Student: The target is a bacterial peptidyl-prolyl cis-trans isomerase: MSKMYTSPPELRIDPAKNYTATLQTNKGEVEVEFFPADAPNTVNNFVCLAEDGYFDETPFHRIVKGFVIQGGDPTGTGSGGPGYQFNDETVTRDYERGILAMANAGPNTNGSQFFIVLDDLRGRLPKNYTIFGRVTGGLDVVDAIAETPTASGRSGEKSTPTEPVTLEKVTVSES

The starting nanobody, numbered sequentially along its chain, is: DVQLQASGGGSVQAGGSLRLSCVASQNVSSFLAMGWYRQVPGSQRERVALIRDGRIKYAGSVEGRFTISRDNAKNSIYLQMNNLKPEDSAVYYCRALKEQLYWGQGTQVTVSS

Computed backbone of the complex, before any changes:
């Protein structure tokens, strides 16, 4: 059994508990808190993948200044994921600076890709992207990632980093 | 679809050596990344060694003692583990990245003091 990921992980987290993480990057550390009451399946997916080392050495492969930094695809192509998809969870918060949300390819196509919101996107981004956490420390590190020089990718969007910007490890804490 | 078969685990005294092997069902030169991870019960998996884009990274706890290598002709990657310590005891997993992540079955390494 070489393939570990055939379906979304069973719920292991307790949505009534607090979950935080440290995102170690080559630009410094980012502290996040999760919203397990809002998005229990999404938080569970992120936590389970993180504890398996899934995000280790994954690039932030899409950087759009004033908008988002996006990662969570180990291939760095924007097409990668864990080999499964799972449902959206209701978006009850706004896309404010520092929000963590899932990237997708339409309804109910969540895998492993996520983004961090760089600027207030209220009214500019439809509530189609499950919000599952926020940055609680290291917004300056997020900004440093966002300042990485970019070039046009296959889509023509000027968002492909021209130098390494990497999520090295995710360490999860429960309390 | 990639299959990975890990082997070479076992029991050894502290200060000893082991060589782990991981045979892939596909050409290892086609992988974007390859590596070895380890896990003790109740802990997250820990990256031990990783090859990506021609670069090698080691966990600080094993640097200077462990060496990752690959043999394209045998479709294999190896982990040479020297000067083993009791804290190196774990289940070791090989990992390969192509269109998605693939994991081998674990091989147990036990280092007695």
């Amino acid at each position: 059994m070489s393939k570990m990921y055939t379906s979304p992980p069973e719920l292991r987290i307790d949505p009534a508990k607090n979950y935080t993480a440290t995102l170690q990057t080559n630009k410094g550390e980012v502290e996040v808190e999760f919203f397990p009451a809002d998005a229990p399946n999404t938080v569970n997916n992120f936590v389970c993948l993180a504890e398996d080392g899934y995000f280790d050495e994954t690039p932030f492969h899409r950087i759009v200044k004033g908008f988002v930094i996006q990662g969570g695809d180990p291939t760095g192509t924007g097409s990668g994921g864990p080999g499964y998809q799972f449902n959206d969870e209701t978006v009850t918060r706004d896309y404010e600076r520092g929000i963590l949300a899932m990237a997708n390819a339409g309804p109910n196509t969540n895998g492993s890709q996520f983004f961090i919101v760089l600027d207030d996107l209220r009214g500019r981004l439809p509530k189609n992207y499950t919000i599952f956490g926020r940055v609680t420390g290291g917004l300056d590190v997020v900004d440093a990632i966002a300042e990485t020089p970019t070039a046009s990718g296959r889509s023509g969007e000027k968002s492909t980093p021209t130098e390494p910007v990497t999520l090295e490890k995710v360490t999860v804490s429960e309390s | 679809d990639v299959q990975l078969q890990a082997s070479g685990g076992g029991s050894v005294q502290a200060g000893g050596s082991l060589r782990l092997s991981c045979v892939a069902s596909q050409n290892v030169s086609s992988f974007l990344a390859m590596g070895w991870y380890r896990q003790v019960p109740g802990s997250q998996r820990e990256r031990v060694a990783l090859i990506r884009d021609g670069r090698i990274k080691y966990a600080g706890s094993v640097e200077g003692r462990f060496t990752i290598s690959r043999d394209n002709a045998k479709n294999s990657i190896y982990l040479q583990m020297n000067n083993l310590k009791p804290e190196d005891s774990a289940v070791y997993y090989c990992r390969a990245l192509k269109e998605q992540l693939y994991w081998g079955q674990g091989t147990q390494v036990t280092v007695s003091s």

Tutor: Every structure and binding outcome here is a computed prediction, with nothing measured in an assay.

Student: The first trial is Q100L in the binder's CDR3, where the glutamine only grazes target G81, P82 and G83. How does binding compare with the start?

Tutor: It is predicted to be better, so this becomes the working design. L100 rests against target G83, and a nonpolar side chain probably settles more readily on the exposed backbone of a glycine.

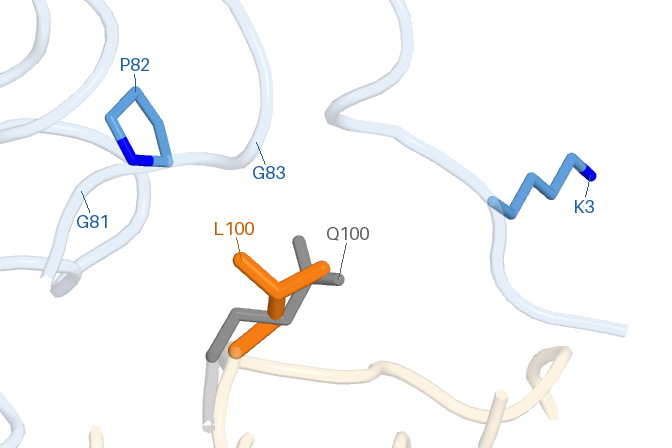
Q100L is shown near target K3, G81, P82 and G83, with the old side chain gray, the new one orange and target residues blue. Each close-up shows one of several predicted models, with close polar atoms joined by dashes; the description keeps to bonds found in a majority of the models.

Student: Binder R95, also in CDR3, lightly brushes target G53, Y54 and D56. Is binding gained or reduced with R95H?

Tutor: Greatly reduced, in the prediction, so R95 stays. The variant has no reliable placement on the target. Histidine is shorter and mostly neutral, so arginine's reach or charge may matter.

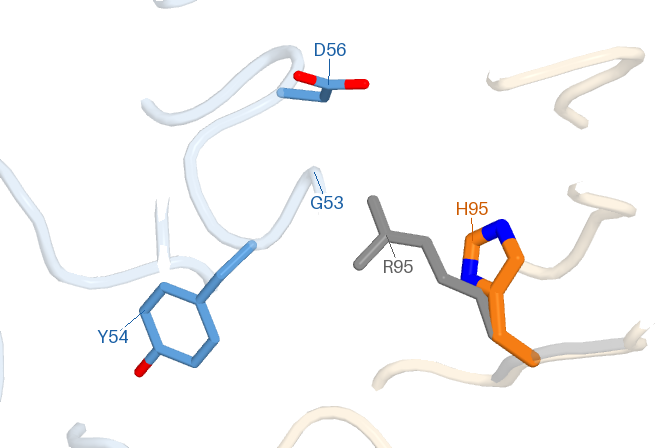
R95H is overlaid on the earlier design's pose beside target G53, Y54 and D56.

Student: L97 in CDR3 lies against target P74 and T75. Would L97Y strengthen the binder's grip?

Tutor: No, the predicted grip is far weaker, and L97 is kept. No dependable bound arrangement emerges. Perhaps the large, rigid ring cannot fit where leucine does.

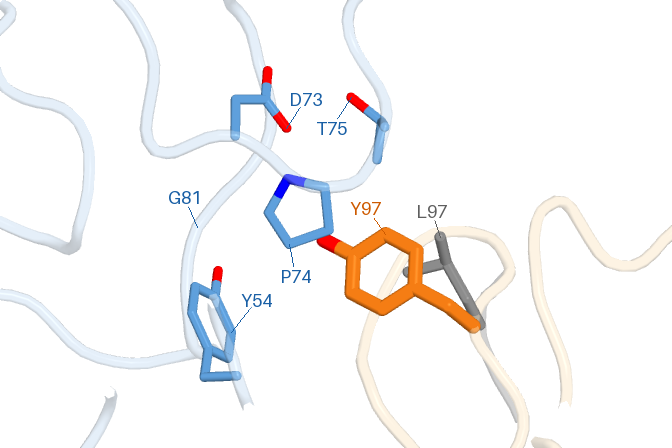
L97Y is shown with target Y54, D73, P74, T75 and G81.

Student: Binder A33, in CDR1, has no consistent contact with the target. Is A33S a help, a hindrance or neither?

Tutor: A predicted help, and it joins the working design. S33 makes no lasting contact either, though binder Y102 now leans on target M4. The effect may be indirect, through loop shape, since contacts at position 33 do not explain it.

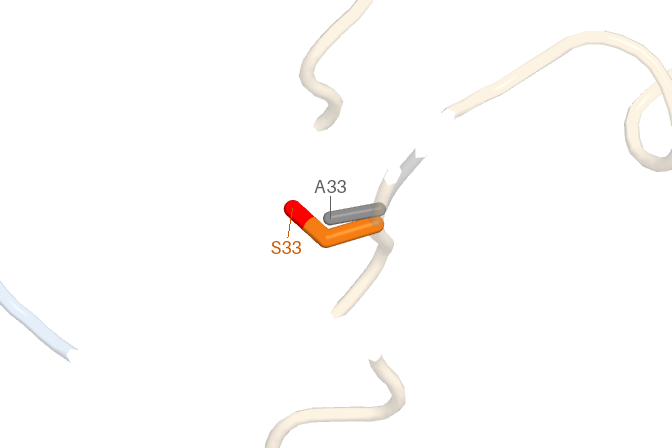
A33S is shown with no target residue near enough to draw.

Student: Binder R95 now hydrogen-bonds to the backbone of target G53 and Y54. How does R95F compare with the working design?

Tutor: It is expected to bind far worse and is dropped. Its position on the target is uncertain. Phenylalanine's side chain cannot donate hydrogen bonds, which probably contributes.

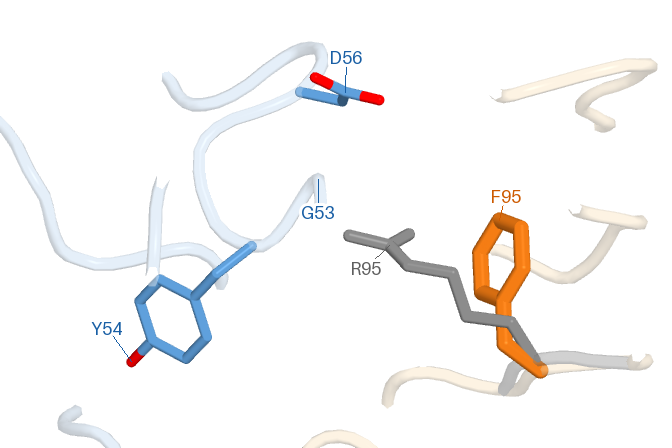
R95F is laid onto the earlier design's pose near target G53, Y54 and D56.

Student: L101 in CDR3 sits against target Y54. Does the binder gain or lose with L101N?

Tutor: It loses heavily in predicted binding, so L101 remains. There is no trustworthy pose to inspect, but a small polar amide is plausibly a poor partner for that aromatic ring.

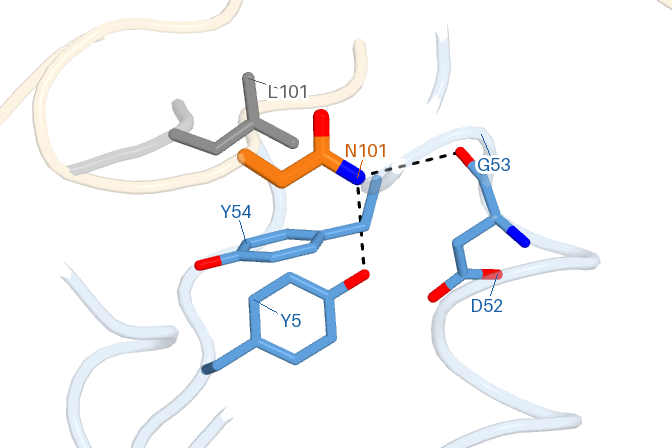
L101N is shown with target Y5, D52, G53 and Y54.

Student: In CDR2, binder R52 hydrogen-bonds to the backbone of target P74. Would R52Q tighten the hold?

Tutor: No, the modelled hold weakens sharply, and R52 stays. The variant cannot be placed with confidence. Glutamine can donate hydrogen bonds too, but it may be too short to make this one.

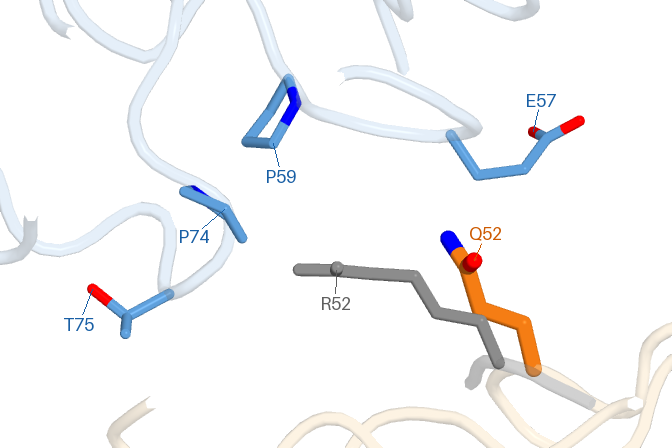
R52Q is shown with target E57, P59, P74 and T75.

Student: What is your verdict on Y102R, which replaces the CDR3 tyrosine resting on target M4?

Tutor: It helps predicted binding and is carried forward. R102 still lies against M4 and adds a hydrogen bond to its backbone, while binder Q44 gains one to the backbone of target V172. Arginine seems to suit this spot because its long stem can pack while its tip donates hydrogen bonds.

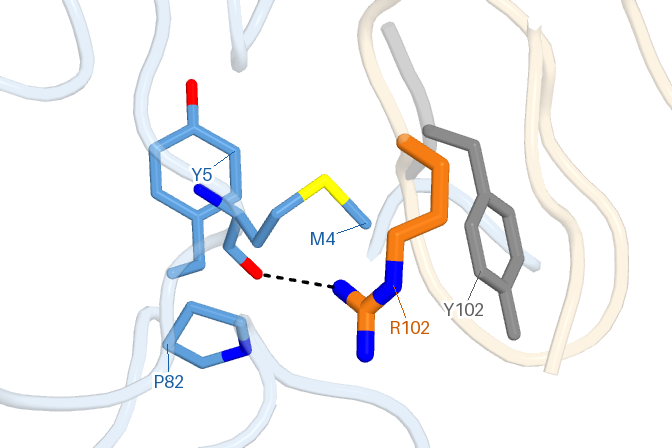
Y102R is shown with target M4, Y5 and P82.

Student: Binder L101 now touches both Y5 and Y54 of the target. Following L101M, how does binding compare?

Tutor: It is computed to be far worse, so the working design is unchanged. M101 contacts target Y54 and P74 but not Y5, and binder R95 loses its hydrogen bond to the Y54 backbone. Moving off Y5 may be part of the cost, though these shifts do not clearly explain so large a drop.

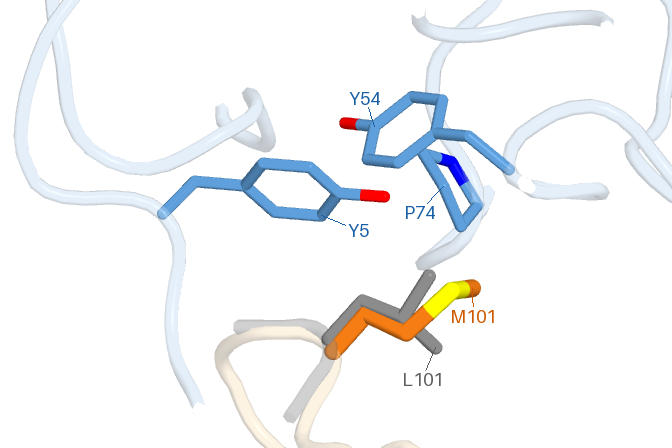
L101M is shown with target Y5, Y54 and P74.

Student: Is binding gained or reduced with R95Y, at the binder arginine that bonds to the backbone of target G53 and Y54?

Tutor: Predicted binding is much reduced, and the change is discarded. No convincing complex emerges. Tyrosine has a hydroxyl to donate, but on a stiff, neutral ring it apparently cannot stand in for arginine's flexible, charged end.

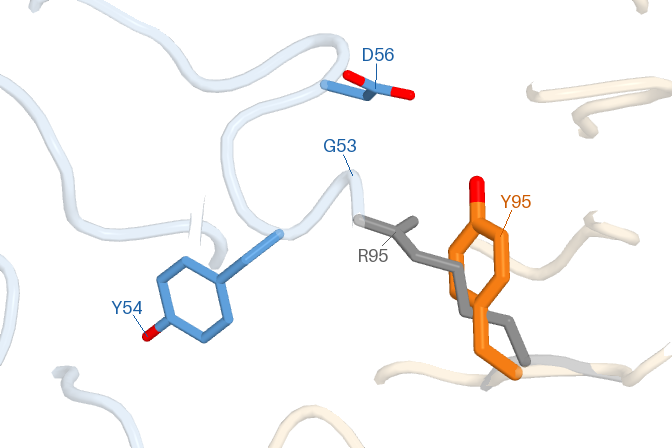
R95Y is superimposed on the earlier design's pose with target G53, Y54 and D56.

Student: Binder L32, in CDR1, rests on target T75. Would L32F strengthen the grip?

Tutor: No, it greatly weakens the predicted grip, and L32 stays. F32 still meets target T75 and reaches T77 as well, so the contacts alone do not explain the loss. The ring may fit less comfortably even while touching more of the target.

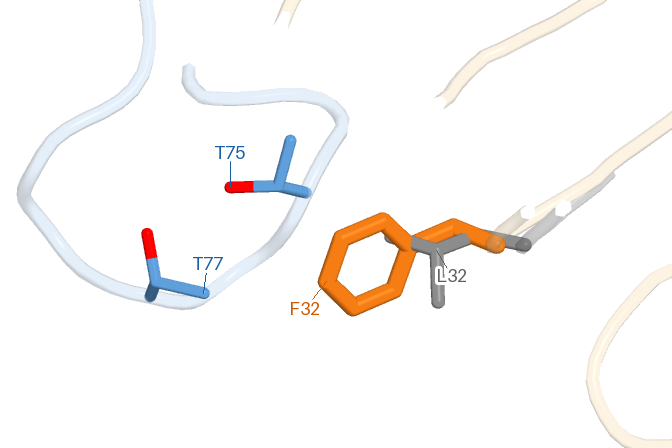
L32F is shown with target T75 and T77.

Student: And L32Y, at that same leucine against target T75: help, hindrance or neither?

Tutor: A major hindrance by prediction, so it is not kept. This time the bound pose is itself uncertain. With both aromatic residues faring poorly, the site may prefer leucine's size and shape.

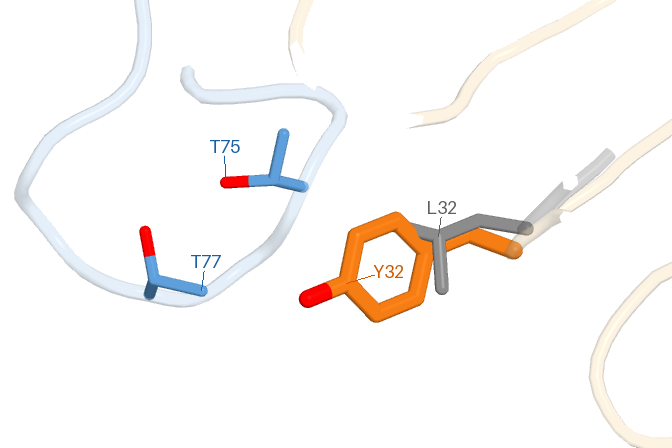
L32Y is shown beside target T75 and T77.

Student: The next trial is L32Q+K57N+R95T. Binder L32 touches target T75, K57 in CDR2 lies against target E57 and forms a salt bridge with it, and R95 bonds to the backbone of target G53 and Y54. How does the combination compare?

Tutor: It is predicted to bind far worse, and none of it is adopted. There is no reliable pose. Losing R95 is a reasonable suspect given the earlier trials, but this one cannot apportion blame among the changes.

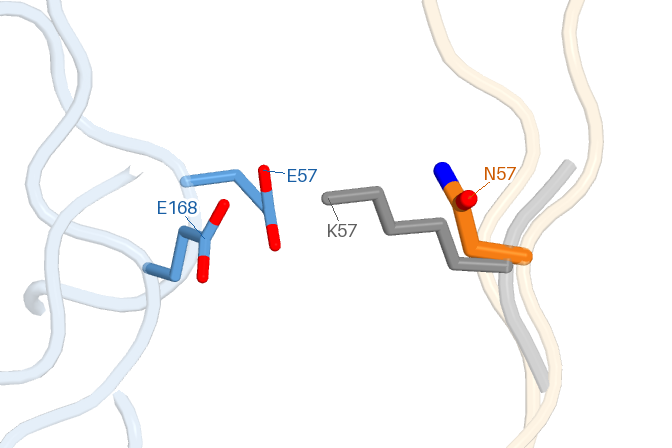
K57N is overlaid on the earlier design's pose near target E57 and E168.

Student: R95H comes up again, now with the binder's arginine bonded to the backbone of target G53 and Y54. Is binding gained or reduced in this setting?

Tutor: Sharply reduced again in the prediction, so R95 is retained. The variant still lacks a credible placement. A33S and Y102R evidently do not make up for the reach or charge that histidine lacks.

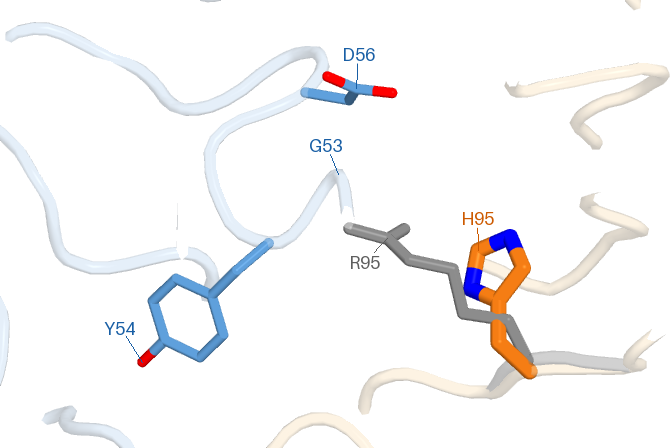
R95H is laid onto the earlier design's pose with target G53, Y54 and D56.

Student: Would K57S on its own strengthen binding? The binder's lysine has that packing contact and salt bridge with target E57.

Tutor: No, modelled binding weakens, though less drastically, and K57 stays. S57 has no stable contact with the target, and binder R47 also loses its salt bridge to target E57. This acidic patch probably favors long, positively charged partners.

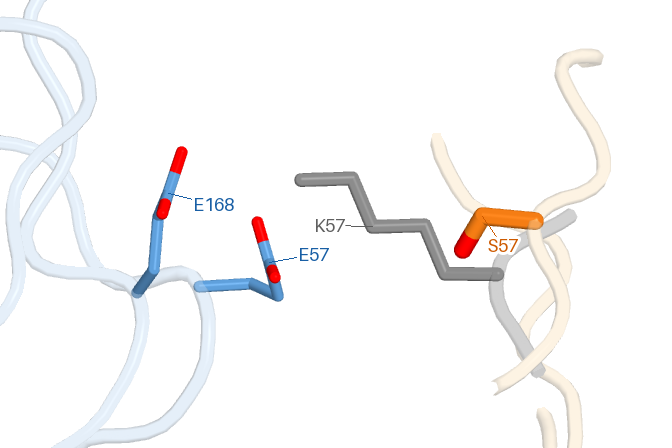
K57S is shown with target E57 and E168.

Student: What is the verdict on M34T+L50S+L101M? Binder M34 in CDR1 has no regular target contact, L50 in CDR2 lies against target E57, and L101 sits on target Y5 and Y54.

Tutor: A help to predicted binding, and all three enter the working design. T34 has no regular contact either, S50 hydrogen-bonds to target E57, and M101 touches target Y5, Y54 and P74. Binder K57 stops packing against E57, and R95 loses its bond to the Y54 backbone.

A hydroxyl plausibly suits a glutamate better than leucine does, and methionine keeps the Y5 contact it lacked when tried alone. L101M therefore seems to depend on its company, but neither M34T nor L50S can be credited separately.

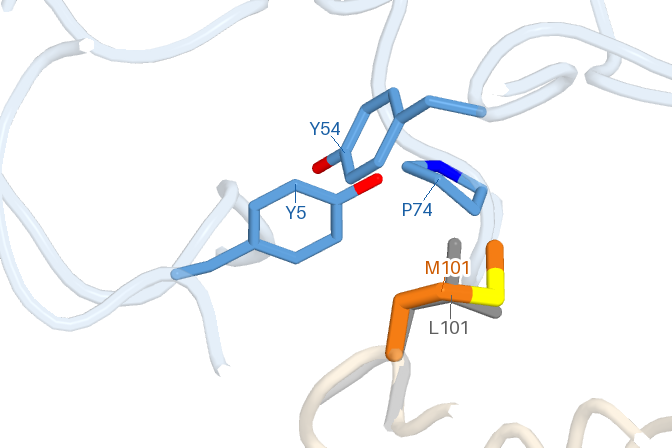
L101M is shown among target Y5, Y54 and P74.

Student: Binder L32 still rests on target T75. How does L32Q alone compare with the new working design?

Tutor: It is expected to bind far worse, so leucine remains. Q32 touches T75 and even hydrogen-bonds to its backbone. Elsewhere, however, binder K57 loses a salt bridge to target E168, R102 its bond to the backbone of target M4, and W103 its packing against target D52. The new bond may come at the price of shifting the whole binder.

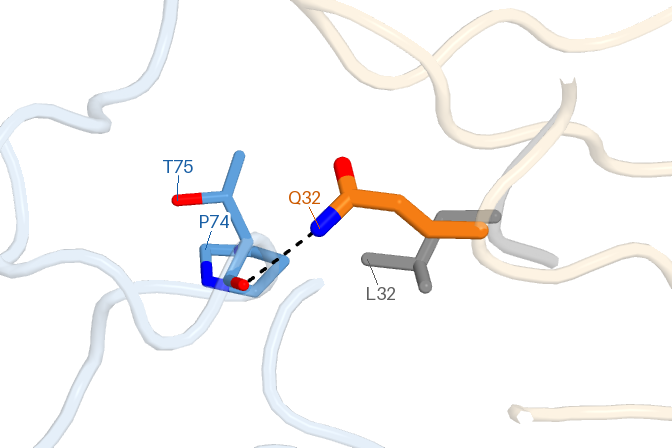
L32Q is shown with target P74 and T75.

Student: Is binding gained or reduced when L32T replaces that leucine on target T75?

Tutor: Greatly reduced, as computed, and the change is set aside. T32 has no persistent target contact. The links from binder K57 to target E168 and from R102 to the target M4 backbone go again, and binder M101 leaves target Y5. Threonine is probably too short to support the binder here.

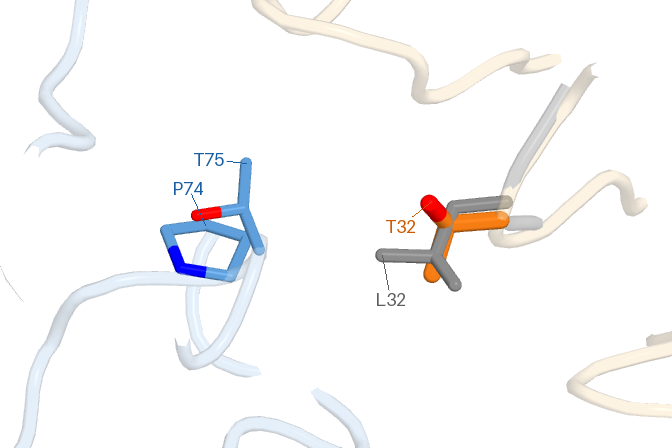
L32T is shown beside target P74 and T75.

Student: Which design comes out best overall?

Tutor: The one carrying A33S+M34T+L50S+Q100L+L101M+Y102R. It is predicted to bind far better than the start, with a confidently modelled interface: DVQLQASGGGSVQAGGSLRLSCVASQNVSSFLSTGWYRQVPGSQRERVASIRDGRIKYAGSVEGRFTISRDNAKNSIYLQMNNLKPEDSAVYYCRALKELMRWGQGTQVTVSS

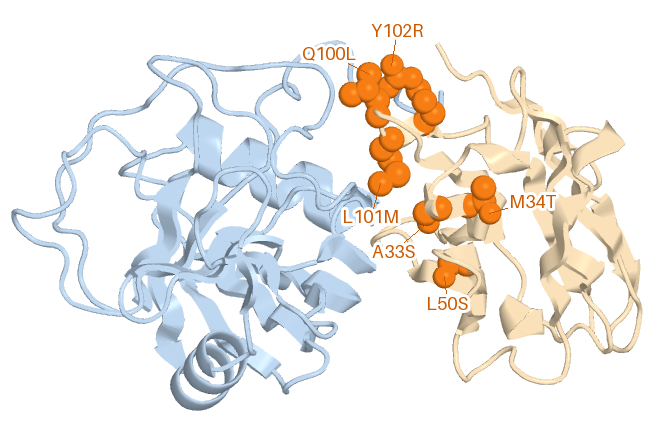
The whole final complex is shown with the target pale blue, the binder pale orange and side chains that differ from the start as orange spheres.

Student: So what does this target want from a binder?

Tutor: The predictions favor arginines that reach the target's backbone: binder R95 to G53, R52 to P74 and R102 to M4. They also favor nonpolar, non-aromatic packing, with binder L32 on target T75, L97 on P74 and T75, and position 101 against Y5 and Y54. Leucine serves at 101, while methionine is favored only alongside M34T+L50S. Leucine at 100 and serine at 33 are also preferred to the starting residues.

Around target E57, the preference is for positive or hydrogen-bonding partners: binder R47, S50 and K57, which also pairs with target E168. The binder's framework contributes too, with Y37 on target G53 and D56, Q44 on E51, V170 and V172, R45 on E51 and D52, and W103 on Y5 and D52, though no trial tests those positions.

The predictions argue against replacing binder R95, trading R52 or K57 for shorter neutral residues, and putting tyrosine at 97 or asparagine at 101. At 32 they disfavor every aromatic or polar replacement tried, even those that add a local contact.